Researcher: The starting design is a 63-residue minibinder against a bacterial dUTPase-like domain-containing protein.

Target sequence: MSILGINEIHKRIKKQALLLNLGKRELKNPEGVGIDLRLGSVHKIVKGGAFIEADSDTKLGKRKGVETKPVAEYLEGRKNQKEIVIKPQQYYLIQTVEWVNTPLDLMPIVHVRTSLFRAGLLLLNSKTDPGYQGKLTMGLANLSSFPVKLQLGARICNIIFYKIKGKTISYRGQHQGGRVSPKKTERQV

Starting binder: GDDDDDDDDDELDLQLKNVDIFLEMLEKAMKRDNKSESDREHDKEAIEYAKSLRKRLLERKRR

Predicted complex (target, then binder):
Amino acid sequence: MSILGINEIHKRIKKQALLLNLGKRELKNPEGVGIDLRLGSVHKIVKGGAFIEADSDTKLGKRKGVETKPVAEYLEGRKNQKEIVIKPQQYYLIQTVEWVNTPLDLMPIVHVRTSLFRAGLLLLNSKTDPGYQGKLTMGLANLSSFPVKLQLGARICNIIFYKIKGKTISYRGQHQGGRVSPKKTERQV
Amino acid sequence: GDDDDDDDDDELDLQLKNVDIFLEMLEKAMKRDNKSESDREHDKEAIEYAKSLRKRLLERKRR
């Protein structure tokens, strides 16, 4: 069992483009076991009605997502970045600045930075499967009764990489790109 | 000063190199047979992202 140390992560960045669009701090300080990722965009759900259908004996279930709109985006090369208020008791979808190219021998896991959960923010994520390529999309909820301000480009979470032992089990339906808004109803995989 | 990201050409050169590696990987992956339509669409999105990032990095370097 092993977690990649920062030197191994940087080797993978240089050889395999494991991560793209890293912040300056993460490129220069090769210590520890993870890379901080920055807030790249914030989105609100503007139309609900999501549905996740159970599989039948003969077909995989359908799914229908929600509709979202971006409310803030990180602007590369700009010194002044937008601040967004995460309102009390509200739920947002967010994406990272960074793009992840997960090889078949690694499984990334993301952890919220302490500053966010100490402020009352809950960061919701799922595992990222080997072979995934894209920005990371996560849920962000403010569980406190008080607003929290986040600046676009702030470091919000940390990604670590687990080395997979043995063969990766055949996985159908890995989807690339990291979409926030689904295009249409589709079959699950 | 030392904290000015706009002056770090070594960082920008490293990131450009990484983008070029990614584009090479994508070009090879697109030549493989037996990709689904969904996989091909995602490859195109990845290429568009990589090209856009490359353009933005070059613009930052020239400033």

How does it sit?

Modeller: It lays two helices against the target. On the first, Phe22 meets the target's Leu20, Trp99 and Asn101; on the second, Ala46 and Tyr49 also touch Trp99. Asp8, in the binder's acidic opening loop, pairs with target Lys24 and Lys28. Every structure and change in binding discussed here is computed rather than measured.

Researcher: The binder's Asn18, on the first helix, touches target Ile13. What happens to affinity on mutating asparagine 18 to arginine?

Modeller: Predicted affinity falls. Arginine keeps Ile13 and reaches target Lys14, but the binder's Leu14 loses that lysine. Bringing two positive charges together may be the cost.

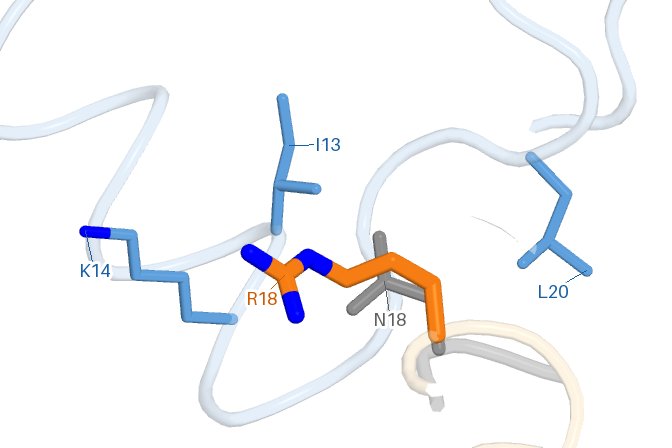
Asparagine 18 to arginine, with the old side chain gray, the new one orange, and target Ile13, Lys14 and Leu20 blue. Throughout, dashed lines are the polar contacts of just the one model drawn; only those that persist from model to model count as bonds in the text.

Researcher: What would you expect from phenylalanine 22 to serine, beside target Leu20 and Trp99, with histidine 42 to glutamine, where the second helix meets target Gln176?

Modeller: Expect much weaker binding, with no reliable placement of the binder. Losing the ring's hydrophobic surface is a plausible cause, though this candidate cannot separate the mutations.

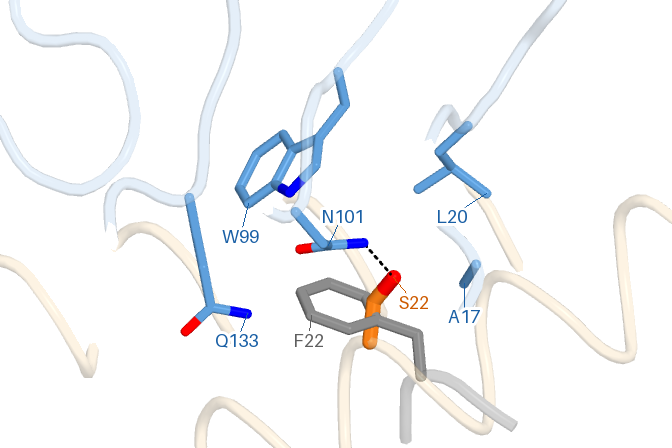
Phenylalanine 22 to serine, near target Leu20, Trp99 and Asn101.

Researcher: Glu11, early in the binder's first helix, rests against target Lys24 and Leu27. Is complex formation favoured or disfavoured by glutamate 11 to leucine?

Modeller: Neither, in the prediction, so the starting design remains the current lead. Leucine keeps both contacts and adds target Lys28, suggesting the negative charge is dispensable here.

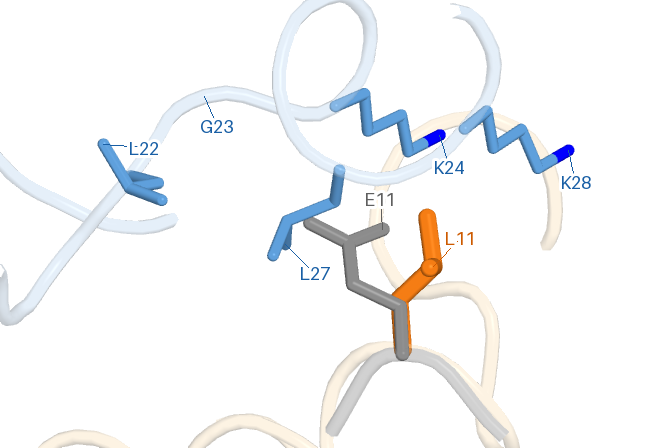
Glutamate 11 to leucine, near target Lys24, Leu27 and Lys28.

Researcher: On the second helix, Tyr49 touches target Trp99 and Lys135, while Arg56 forms a salt bridge with target Glu76. Any binding penalty from tyrosine 49 to phenylalanine with arginine 56 to leucine?

Modeller: Yes, a large predicted penalty, and no dependable bound structure. A hydroxyl and a charge disappear together, and either could matter.

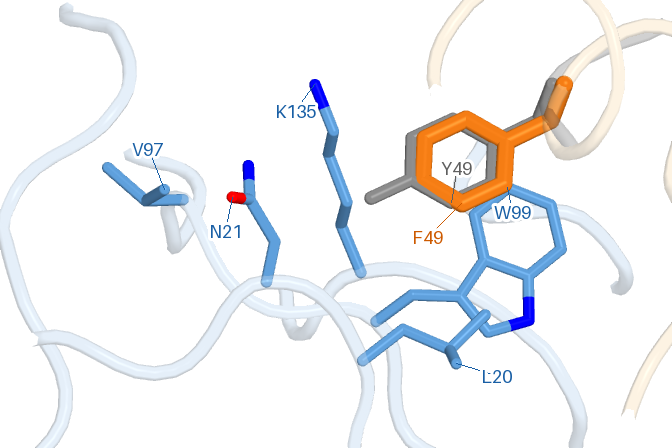
Tyrosine 49 to phenylalanine, near target Leu20, Trp99 and Lys135.

Researcher: Take glutamate 11 to arginine, histidine 42 to tyrosine and tyrosine 49 to phenylalanine, at contacts with target Lys24, Gln176 and Trp99 respectively. Do they weaken binding?

Modeller: Yes, severely in the model, which finds no convincing arrangement. Arginine might repel the target's lysines, but either ring change could also be responsible.

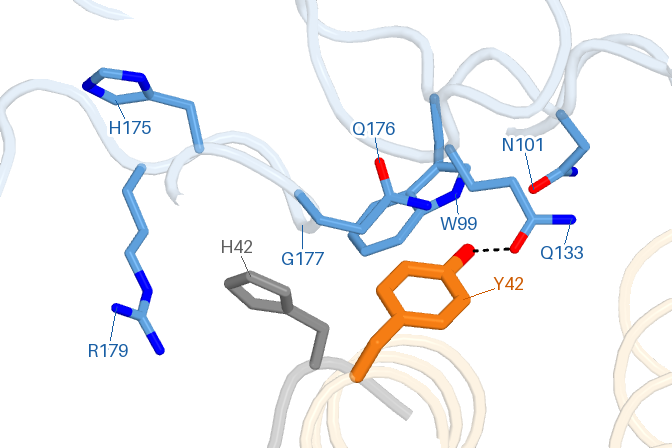
Histidine 42 to tyrosine, near target Trp99, His175 and Gln176.

Researcher: The binder's Leu53 lies against target Asn21, a helical turn from Tyr49's contact with target Trp99. With tyrosine 49 to phenylalanine and leucine 53 to tryptophan, does the candidate bind more tightly than the current lead?

Modeller: No; predicted binding is far weaker, and its position uncertain. Tryptophan may be too bulky. The recurring loss of the tyrosine hydroxyl is also suspect, though not isolated.

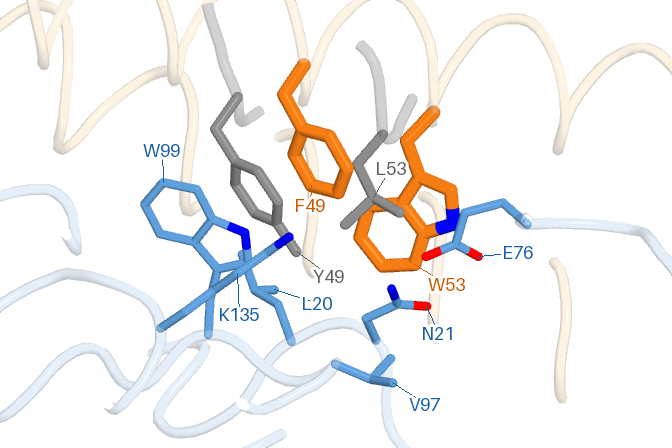
Tyrosine 49 to phenylalanine and leucine 53 to tryptophan, near target Asn21, Glu76 and Trp99.

Researcher: What happens to affinity with glutamate 11 to lysine, beside target Lys24, plus phenylalanine 22 to methionine and alanine 46 to tyrosine, both against target Trp99?

Modeller: Computed affinity falls sharply, leaving no trustworthy contacts to inspect. Charge repulsion, a missing ring and crowding are all possible reasons.

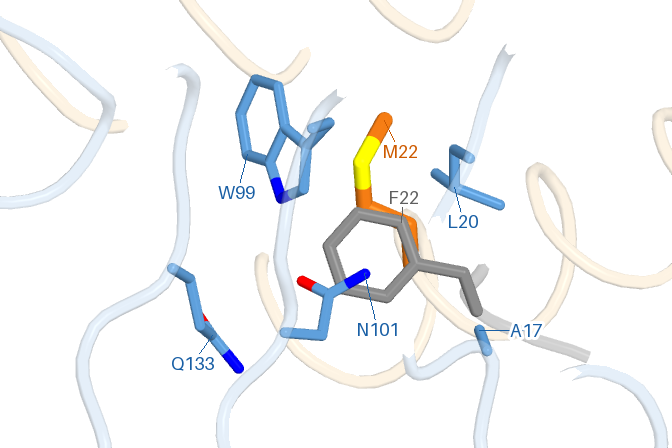
Phenylalanine 22 to methionine, near target Leu20, Trp99 and Asn101.

Researcher: What would you expect from phenylalanine 22 to leucine alone, at the target's Leu20, Trp99 and Asn101 patch?

Modeller: Probably much weaker binding; the prediction settles on no clear complex. Leucine is still hydrophobic, so this patch seems to need the ring's size or flat shape as well.

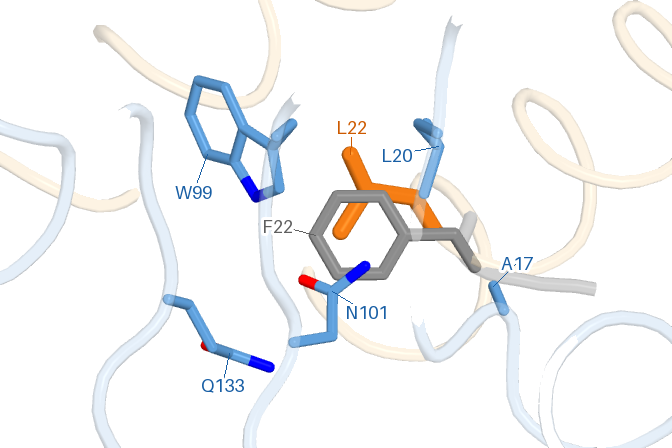
Phenylalanine 22 to leucine, near target Ala17, Leu20 and Trp99.

Researcher: And is complex formation favoured or disfavoured by alanine 46 to tyrosine alone, where the methyl group touches target Trp99?

Modeller: Strongly disfavoured in the model, with no credible docking. Such a large ring probably cannot fit where the helix passes close to the target.

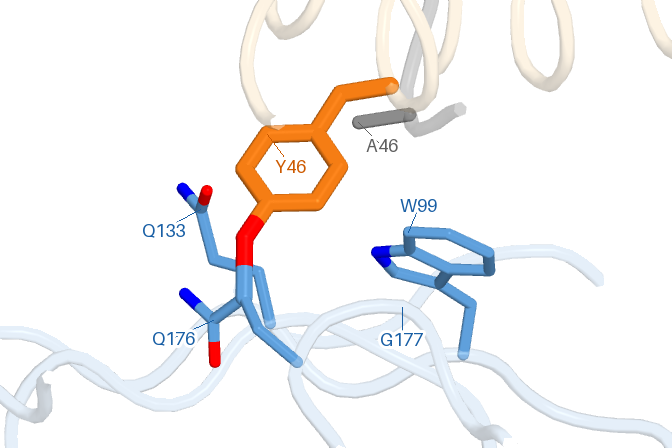
Alanine 46 to tyrosine, near target Trp99, Gln133 and Gln176.

Researcher: Ile21, on the first helix, only grazes the target from Lys14 to Ala17, and His42 rests on target Gln176. Any binding penalty from isoleucine 21 to valine with histidine 42 to glutamine?

Modeller: None; it's a predicted bonus, and this becomes the current lead. Valine settles against target Gln16, glutamine keeps Gln176, and the binder's Leu14 gains target Leu27. The smaller valine may let the helix seat better, but neither mutation can be credited alone.

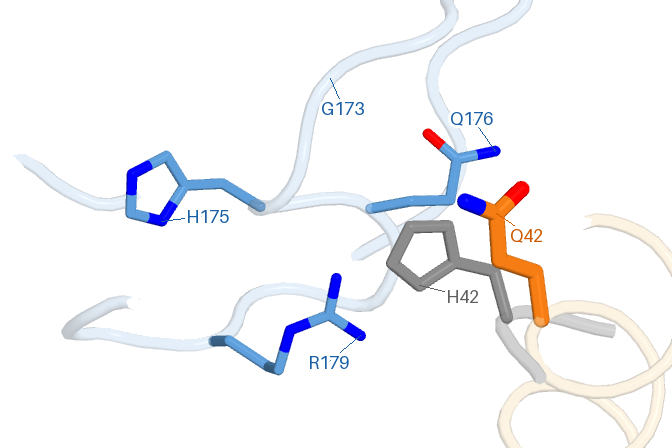
Histidine 42 to glutamine, near target His175, Gln176 and Arg179.

Researcher: Gln15, on the first helix, hydrogen-bonds to the target's Leu22 backbone and touches its Leu27. Does glutamine 15 to leucine weaken binding when joined by leucine 53 to tyrosine and arginine 56 to tyrosine, facing target Asn21 and Glu76?

Modeller: Yes, predicted binding drops greatly, and the geometry is unresolved. Leucine cannot make that side-chain hydrogen bond, nor tyrosine the salt bridge to Glu76, so lost polar anchors may explain it.

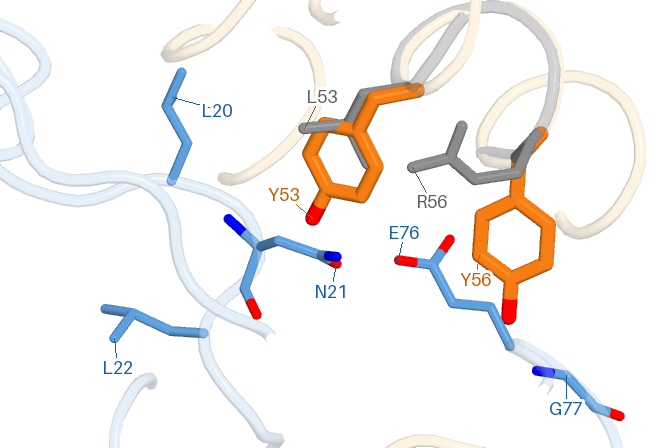
Arginine 56 to tyrosine and leucine 53 to tyrosine, overlaid on the earlier design's pose near target Asn21, Glu76 and Gly77.

Researcher: In the current lead, first-helix Leu26 brushes target Gln133, Tyr49 meets target Leu20 and Trp99, and second-helix Arg60 touches target Gly77. Do leucine 26 to valine, tyrosine 49 to histidine and arginine 60 to tyrosine give tighter binding?

Modeller: No; modelled binding is much weaker, without a reliable orientation. The smaller, more polar histidine may cover the hydrophobic patch poorly, although the other mutations could contribute.

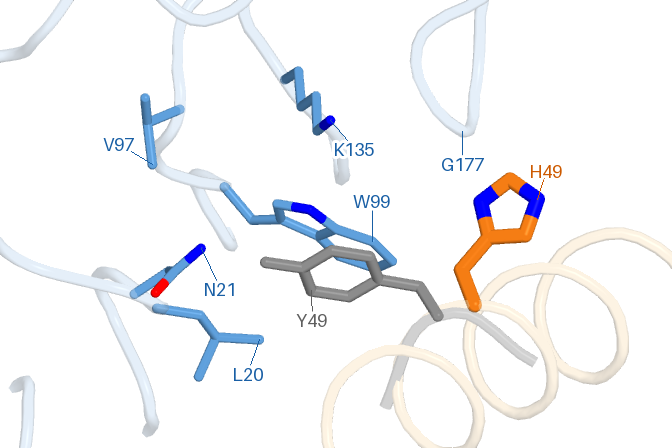
Tyrosine 49 to histidine, near target Leu20, Val97 and Trp99.

Researcher: The binder's Phe22 now contacts target Ala17, Leu20, Trp99, Asn101 and Gln133. What happens to affinity with phenylalanine 22 to isoleucine, leucine 26 to alanine near target Gln133, and arginine 56 to glutamine opposite target Glu76?

Modeller: It falls steeply in the prediction, and no definite complex emerges. That fits a need for the phenylalanine ring, though the salt bridge and Leu26's bulk go too.

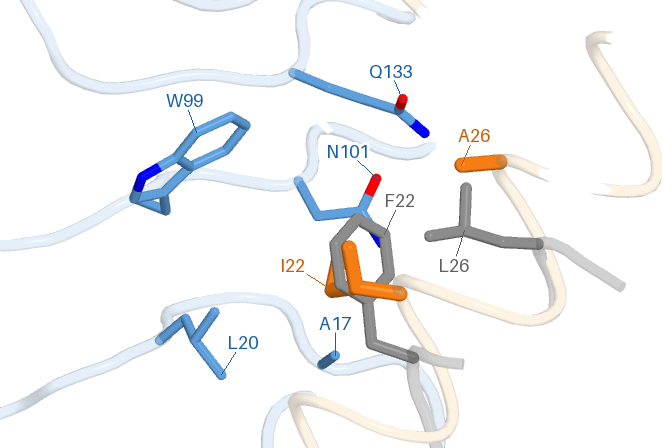
Phenylalanine 22 to isoleucine and leucine 26 to alanine, near target Leu20, Trp99 and Gln133.

Researcher: What would you expect from glutamine 15 to asparagine, shortening the side chain that reaches the target's Leu22 backbone and Leu27?

Modeller: Expect stronger binding, probably, so the current lead takes this mutation. Asparagine keeps the hydrogen bond and touches target Asn21 instead of Leu27. A shorter amide may make the same bond while giving up less flexibility.

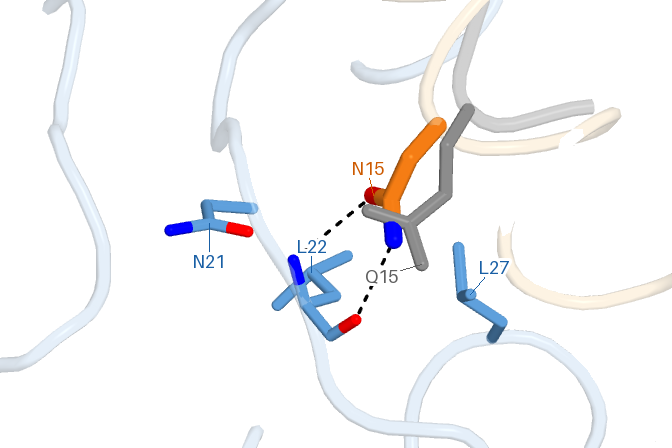
Glutamine 15 to asparagine, near target Asn21, Leu22 and Leu27.

Researcher: Asp7, in the opening loop, skims target Lys24; Glu11 touches target Lys24 and Leu27; Ala46 now scarcely reaches target Trp99 and Gln133. Is complex formation favoured or disfavoured by aspartate 7 to glutamate, glutamate 11 to valine and alanine 46 to asparagine?

Modeller: Favoured, as predicted, and all three join the current lead. Glu7 touches target Gly77, Val11 lies along target Lys24 and Lys28, and Asn46 hydrogen-bonds to target Gln133. The binder's Asp2 and Asp3 gain backbone hydrogen bonds with target Lys79, and Asp3 meets target Arg78, while its Glu45 loses a salt bridge to target Arg179. The engaged loop and new amide bond plausibly outweigh that loss, but each mutation's share is unknown.

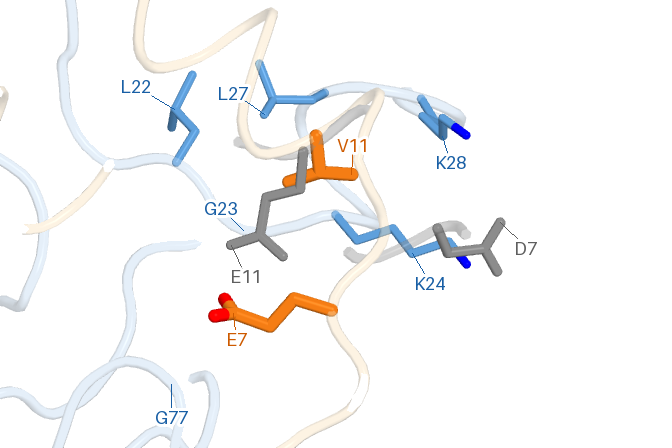
Glutamate 11 to valine and aspartate 7 to glutamate, near target Lys24, Lys28 and Gly77.

Researcher: The binder's Asn18 now only brushes target Ile13 and its surroundings, and second-helix Ser38 has no lasting contact. Any binding penalty from asparagine 18 to histidine with serine 38 to lysine?

Modeller: None predicted, and no bonus either, so neither is kept. Histidine rests on Ile13, lysine just reaches target Arg172, and the binder's Phe22 regains target Trp99. These added contacts don't explain the unchanged result.

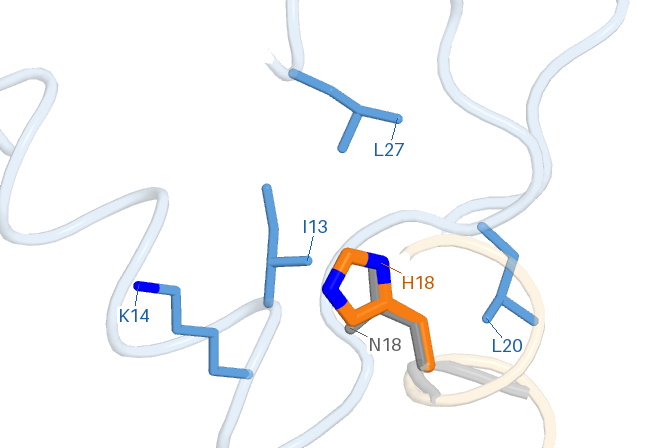
Asparagine 18 to histidine, near target Ile13, Lys14 and Leu20.

Researcher: Which design comes out best overall?

Modeller: The one carrying Glu7, Val11, Asn15, Val21, Gln42 and Asn46. It is predicted to bind far better than the start, with a confidently modelled interface.

Its sequence: GDDDDDEDDDVLDLNLKNVDVFLEMLEKAMKRDNKSESDREQDKENIEYAKSLRKRLLERKRR

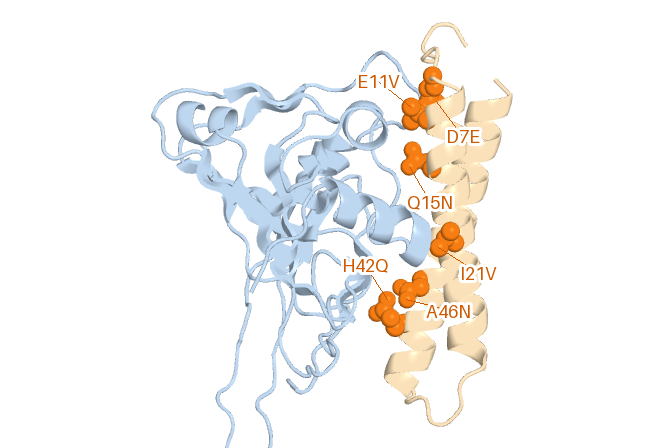
The final complex, with the target pale blue, the binder pale orange, and side chains differing from the start as orange spheres.

Researcher: What does this target want from a binder?

Modeller: The predictions favour aromatic cover around the target's Leu20 and Trp99: phenylalanine at binder position 22, where even leucine fares badly, and probably tyrosine at 49, though it never changes alone. Around these they favour amides, with Asn15 bonding to the target's Leu22 backbone, Asn46 to its Gln133, and Gln42 resting on its Gln176. Valines suit binder positions 11 and 21. Of these gains, only Asn15's is isolated.

Charges are complementary in the best model: the binder's acidic opening stretch meets target Lys24, Lys28 and Arg78, while its Arg56 and Arg60 pair with target Glu76. The predictions argue against arginine at binder position 18, tyrosine at 46 and removing the ring at 22. Less certainly, since the evidence comes from combined mutations, they also discourage positive charge at 11, large rings at 53 and giving up Arg56.